Side-chain substitutions in a minibinder against chloramphenicol acetyltransferase

Target, chloramphenicol acetyltransferase from a Saprospiraceae bacterium: MSYFQVNIDAWVRKNTYNYYKDYDDPYFNFTVNVDVSNLYHKAKSNNLSFFLSCLHTSLVAANRIENFKMRIEEGKLIQYDIINGGSTVLYDDGSFGFAYYSFKEDIFDFVRGGMAEIEERKKTKSFLPNEKGDHSNLIYFSSIPWFSFTSTKHANHHTINKSIPRISFGKYFKHNDVLLMPMSIEANHAIMDGYHFSLFLEEFDKTISSLN

Starting minibinder, 93 residues: SNQFDIDPSLLDFKNFDMENPERMRALTRLYLALDDFFMNPPTEETKRELREFLIRFAEKEGIDIDPEKMSLEELIKAFGKEFEKYFGDLFFN

Predicted structure:
Amino acid sequence: MSYFQVNIDAWVRKNTYNYYKDYDDPYFNFTVNVDVSNLYHKAKSNNLSFFLSCLHTSLVAANRIENFKMRIEEGKLIQYDIINGGSTVLYDDGSFGFAYYSFKEDIFDFVRGGMAEIEERKKTKSFLPNEKGDHSNLIYFSSIPWFSFTSTKHANHHTINKSIPRISFGKYFKHNDVLLMPMSIEANHAIMDGYHFSLFLEEFDKTISSLN
Amino acid sequence: SNQFDIDPSLLDFKNFDMENPERMRALTRLYLALDDFFMNPPTEETKRELREFLIRFAEKEGIDIDPEKMSLEELIKAFGKEFEKYFGDLFFN
Repeated sequence: MSYFQVNIDAWVRKNTYNYYKDYDDPYFNFTVNVDVSNLYHKAKSNNLSFFLSCLHTSLVAANRIENFKMRIEEGKLIQYDIINGGSTVLYDDGSFGFAYYSFKEDIFDFVRGGMAEIEERKKTKSFLPNEKGDHSNLIYFSSIPWFSFTSTKHANHHTINKSIPRISFGKYFKHNDVLLMPMSIEANHAIMDGYHFSLFLEEFDKTISSLN
Repeated sequence: SNQFDIDPSLLDFKNFDMENPERMRALTRLYLALDDFFMNPPTEETKRELREFLIRFAEKEGIDIDPEKMSLEELIKAFGKEFEKYFGDLFFN
């Protein structure tokens, strides 16, 4: 788990950071539709989970943008080398757990490796929410697959995990011969803004466009 | 404030109507509350709120539980079996 402390005094966002870092609710939300046509076809033709394929594409984009790898820990701004993913899962025996998806650049390694990691964690029989709660080198992912939202906002505990971004996927729908999917991104405004979301969307689209 | 203040009669899983907007809102609210519960360390108040909901849900659905003897973990597992039975395909892709 490699990271370094960001020198805020030399950072281009110094003033913005200091303005927002102590807000009671510094999170903001952007919700957009993304073209997932090529990703959907690749996932289905290769028998890959579409949800995990969306997580992978999001993590590729996030890992290419410094601000998505930054976290506020103990009053310090740090930047991780690699950001992983996490989501709530329901196991077939009725137990709930928190799945932790180690990032892999290759989509097959990520999706299939992520499922293997889930199966290993199932063997611990831990039911508890996110075993360490203090790991911040991840993005929280959710799926709401039964409707195509135009806006969403998650409830937040203002005292917990103030810098971990949340990404949610909605029900995809067909529009003008492409498959669109709602994507909601919530992040701490002290760390990033709409410019960084535009970079994320560009990287997301590039990743999908480079699929065969 | 109580994320689990959801009318369990709207969640009648056996007869759930995906075309009913009020029921879909209740299911969505429950799903998002559960998702938040497992992503973040819950407070003791949140644990109590979930426990109270699970007891009301089990009574409404006719699930055999013993609230005096069952832990929150056991109540969640009983609920999760019912939830998986009717909605599991939505969450395992």

The site on the target combined hydrophobic strand residues (L90, F96, F98, Y140), polar strand residues (T88, S142, S143, R166) and loops bearing D93, F127, P129, N130 and I144 through F147. The binder covered it mainly with helices 1 and 3. All structures and changes in binding described here were predicted by computation; none was measured. Each trial was built on the running best, initially the starting design, and compared with it.

Trial 1. Y31E/F38V/I76E changed three binder residues. Y31 had touched target S143 and W146 and hydrogen-bonded to the S143 backbone, F38 had lain against target T88, F96 and P129, and I76 had met target F96. The variant scored far below the running best and could not be placed reliably. Putting two carboxylates beside aromatic surfaces was a likely cause, though the substitutions were not separated.

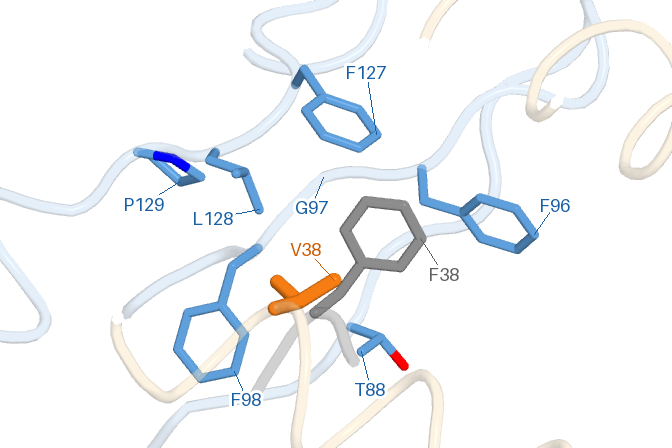
F38V near target T88, F96 and P129, with the old side chain gray, the new one orange and target residues blue. In every panel, a dashed line is a polar contact in that particular model; the description keeps to bonds found in a majority of the models.

Trial 2. In F37L/M39D/K81S, F37 had touched target P129 and K81 target D93, while M39 of helix 1 had nestled among target S87, F98, Y140 and F141. The predicted effect was strongly negative, and no dependable complex emerged. A short, charged aspartate probably could not replace methionine in those largely aromatic surroundings.

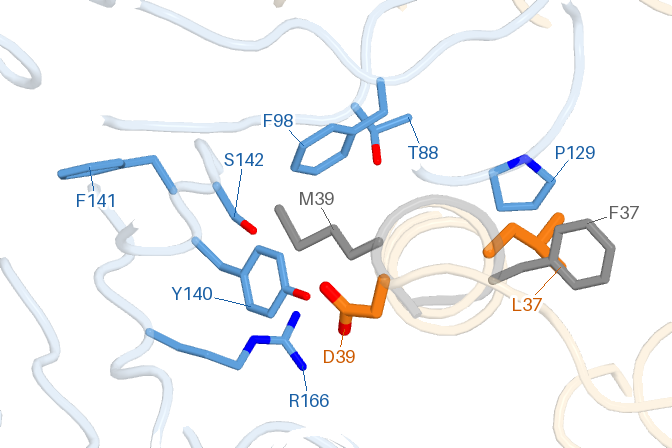
M39D and F37L laid onto the earlier design's pose, near target F98, P129 and Y140.

Trial 3. N20D/M24K/K77R altered a loop residue with no lasting contact, a methionine on target W146 and a lysine paired with target D93. The variant scored about level with the running best. R77 kept the salt bridge and K24 lay against target F147, while binder D35 lost its salt bridge to target R166. Lysine's long hydrocarbon stem may have stood in for methionine.

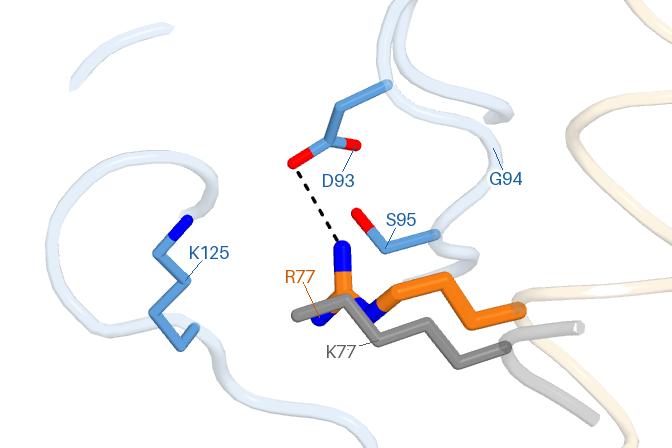
K77R beside target D93, G94 and S95.

Trial 4. G80W/F91M/F92V fell in helix 3 and the loop after it. G80 had grazed target L90, G94 and F96, F91 had rested on target W146, and F92 on target L90 and Y91. The design was inferior by the score. Its placement was uncertain, but tryptophan may have been too large for the gap at position 80.

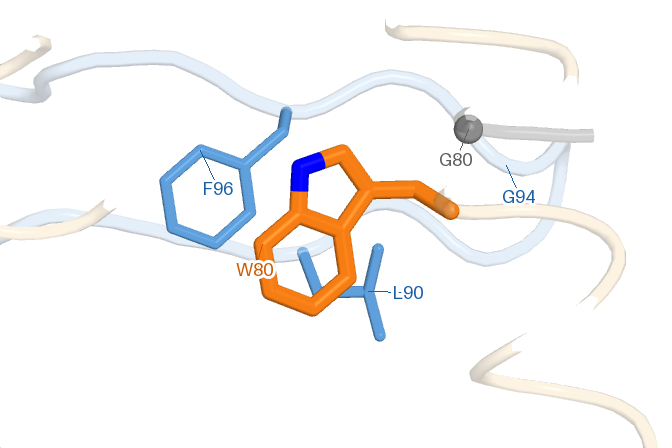
G80W with target L90, G94 and F96.

Trial 5. F38Y/F83L/F92Y replaced the phenylalanine on target T88, F96 and P129 and two that touched target L90. The predicted effect was about neutral. Y38 still met target T88 and F96, L83 stayed on target L90, and Y92 hydrogen-bonded to that leucine's backbone. Binder Y31 and D35 lost their bonds to target S143 and R166, respectively, so gains and losses may have cancelled.

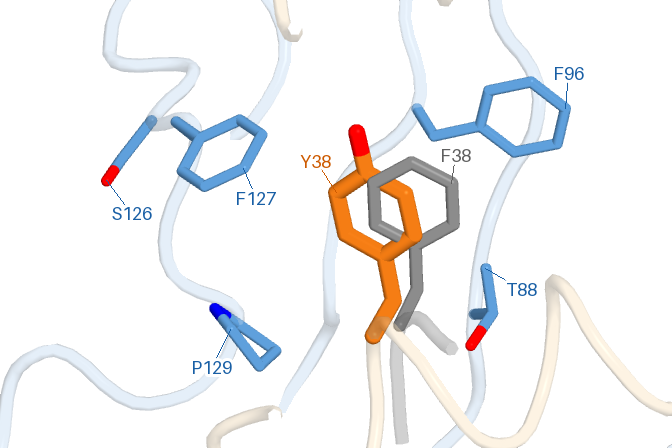
F38Y among target T88, F96 and P129.

Trial 6. Before M24F/I76F/F79I, M24 had contacted target W146, and I76 and F79 of helix 3 had both leaned on target F96. The set was predicted to diminish binding and gave no trustworthy arrangement of the chains. Since all three residues stayed hydrophobic, a mismatch in shape seemed plausible.

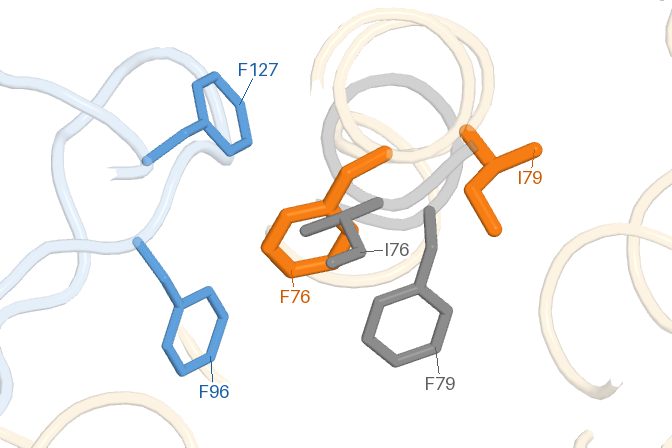
I76F and F79I near target F96 and F127.

Trial 7. M18G/L32Q/K81R changed residues that had brushed target W146, rested on target I144 and touched target D93, respectively. Predicted binding was essentially unchanged. G18 made no lasting contact, Q32 only skimmed target I144, T152 and H154, and R81 just reached target D93 and G94. The original contacts apparently contributed little in this design.

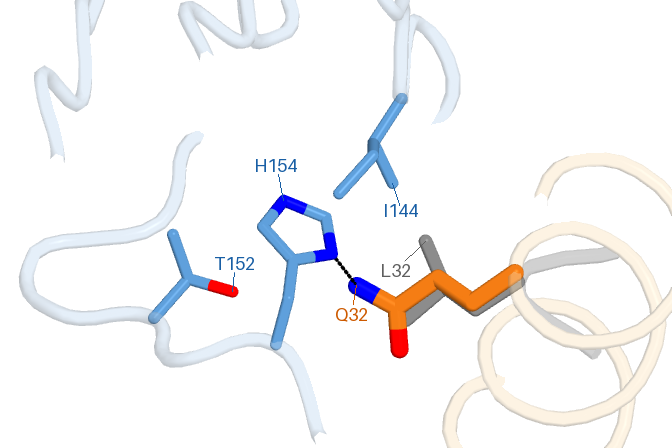
L32Q with target I144, T152 and H154.

Trial 8. M24R/T28Y/F37W lay wholly in helix 1. M24 had touched target W146, T28 had hydrogen-bonded to it and met target F147, and F37 had touched target P129. The variant scored below the running best, without a reliable binding geometry. Position 24 had already accepted a positive charge, making the added bulk at 28 or 37 the likelier cause.

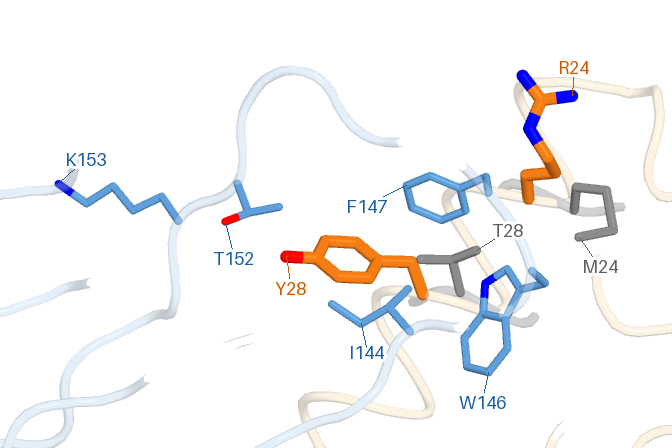
T28Y and M24R near target I144, W146 and F147.

Trial 9. F38W/M39Y/F83W enlarged three side chains: F38 on target T88, F96 and P129, M39 beside target F98 and Y140, and F83 on target L90. The predicted effect was negative. No convincing complex was available to inspect, but the strand surface may have lacked room for the larger groups.

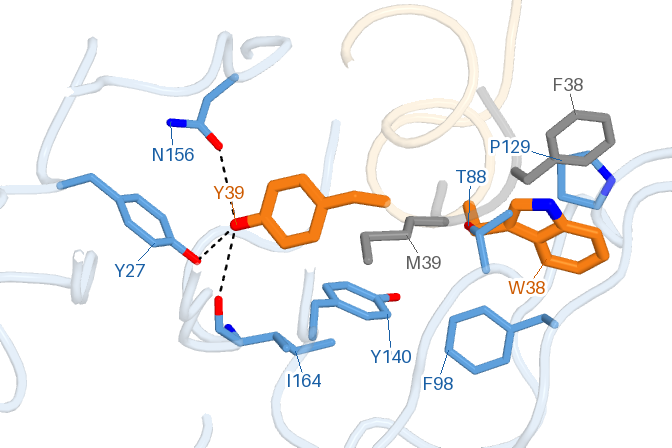
F38W and M39Y with target T88, F98, P129 and Y140.

Trial 10. F38S/E73D/F92A shortened the same F38, along with E73 on target F127 and F92 on target L90 and Y91. The design was comparable to the running best by the score. S38 hydrogen-bonded to target T88 and touched target F127, D73 made only glancing contacts, and A92 had no lasting partner. Neither ring seemed essential, perhaps because the new bond compensated, which cast further suspicion on the glutamates of trial 1.

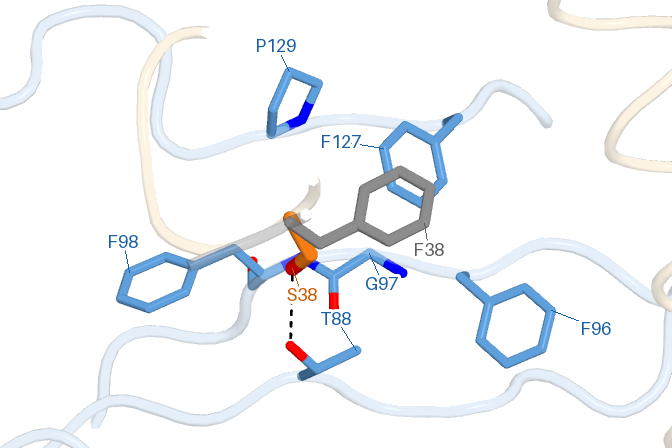
F38S beside target T88, F96 and F127.

Trial 11. In P21E/Y31W/E84I, P21 had lacked a stable contact, Y31 had met target S143 and W146, and E84 had lain on target L90 and D92. The variant scored far above the running best and replaced it. W31 kept the backbone bond to target S143 and spanned target L90, F96 and W146. I84 kept the glutamate's partners, and E21 grazed target F147. Binder R25, T28 and L32 gained contacts with target F147, I144 and H154, respectively, although binder D35 lost its salt bridge. The broader indole probably filled the hydrophobic surface more fully, and isoleucine may have suited target L90, but no substitution was tested alone.

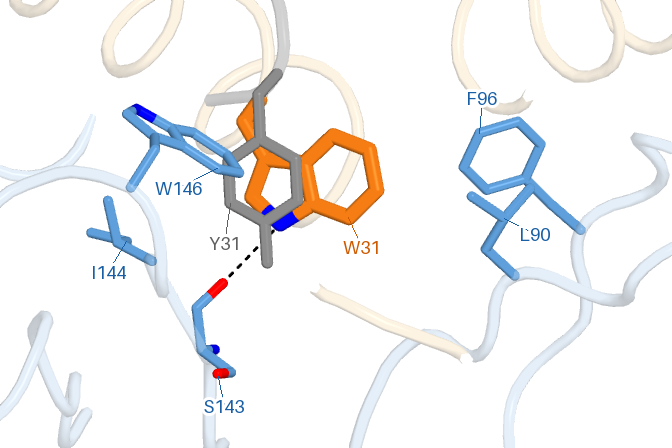
Y31W among target L90, F96, S143 and W146.

Trial 12. P41W/K77Y/G80V changed a loop proline just reaching target N130, the lysine salt-bridged to target D93, and the glycine near target L90, G94 and F96. Together they were predicted to diminish binding sharply. W41 and Y77 hydrogen-bonded to the backbones of target N130 and D93, respectively, and V80 pressed on target G94. However, the salt bridge was gone, and binder L72 and I76 no longer lay against target F127 and F96. The lost charge, or crowding at position 80 as suspected in trial 4, may have outweighed the new bonds.

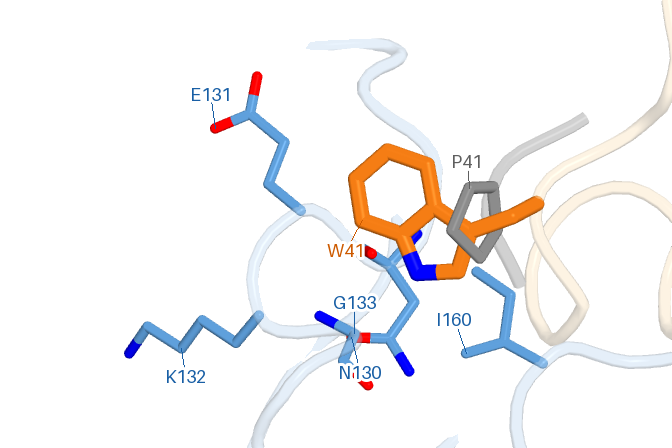
P41W near target N130, E131 and K132.

Trial 13. Ahead of Q3L/A33N/F37L, loop residue Q3 had touched target N156 and H158, A33 had brushed target A155, and F37 now rested on target F127. The result was inferior by the score. L3 met target A155, N33 still only brushed it, and L37 grazed target P129. Loss of the aromatic pairing or of the glutamine's polar neighbors could have been responsible.

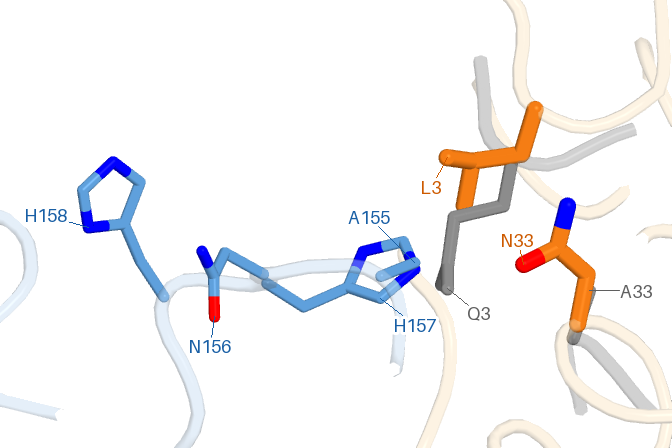
Q3L and A33N with target A155, N156 and H158.

Trial 14. In L34M/D35E/L90Y, L34 had scarcely reached target T88, D35 had hydrogen-bonded to target T88 and S142, and the binder's own L90 had lain on target P145 and W146. The combination was predicted to boost binding and became the running best. M34 reached target F96, and Y90 kept the leucine's partners. E35 lay against target T88 and S142, bonding to the former through its backbone and keeping a hydrogen bond to the latter. Longer side chains at 34 and 35 plausibly fitted the strands more closely, though individual contributions were unresolved.

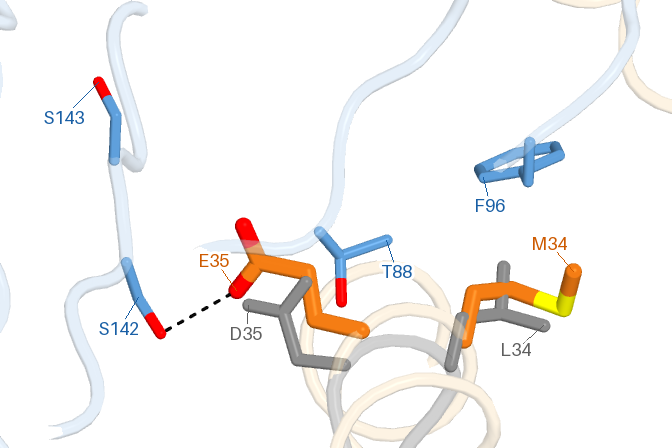
D35E and L34M near target T88, F96 and S142.

Trial 15. M18R/L32Q/D36N replaced a loop methionine on target W146, a leucine on target I144 and H154, and an aspartate salt-bridged to target R166. The predicted effect was strongly negative. R18 and Q32 held no lasting contacts, and N36 kept only a hydrogen bond to target R166. The binder shifted, and its M24, L27 and T28 lost contacts along the target's W146 loop. L32Q had been tolerated in trial 7, albeit in an earlier design, so the charge changes at 18 and 36 were the likelier causes.

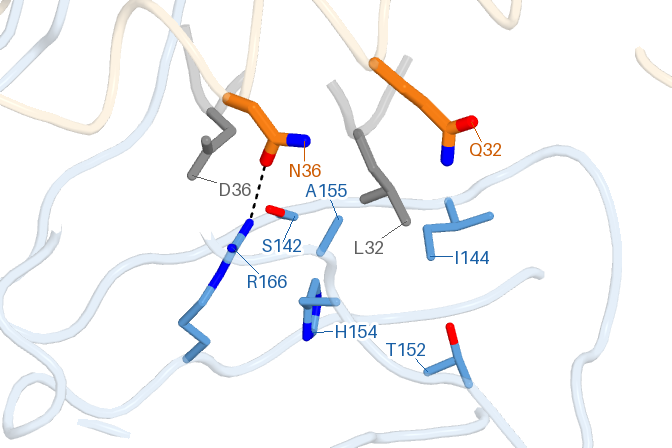
D36N and L32Q with target I144, H154 and R166.

The best design overall came from trial 14, carried P21E/Y31W/L34M/D35E/E84I/L90Y, and scored far above the start, with a confidently predicted interface.

Final sequence: SNQFDIDPSLLDFKNFDMENEERMRALTRLWLAMEDFFMNPPTEETKRELREFLIRFAEKEGIDIDPEKMSLEELIKAFGKEFIKYFGDYFFN

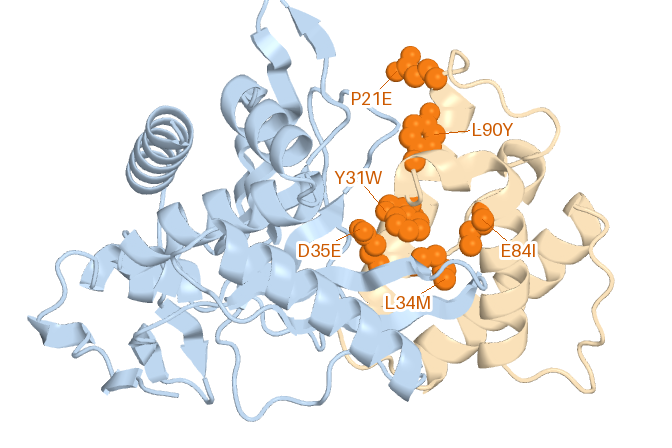
The whole final complex, with the target pale blue, the binder pale orange and side chains that differ from the start as orange spheres.

The predictions favored a binder that covered target L90, F96 and W146 with well-fitted hydrophobic side chains. Binder W31 reached all three, supported by M34, I76 and F79 on target F96, by F83 and I84 on target L90, and by M18, M24, L27, Y90 and F91 around target W146. Binder M39 supplied a flexible nonpolar group for target F98 and Y140. The favored polar partners were threonine at 28 for target W146, glutamate at 35 for target S142, an acid at 36 for target R166 and a base at 77 for target D93. Binder positions 38 and 92 tolerated both tyrosine and a much smaller residue.

The predictions disfavored sets that put acids at binder positions 31, 39 or 76, added bulk at 28, 39, 76 or 80, replaced F37, or removed the charge at 36 or 77. Because substitutions always came in groups, each of these preferences remained an inference.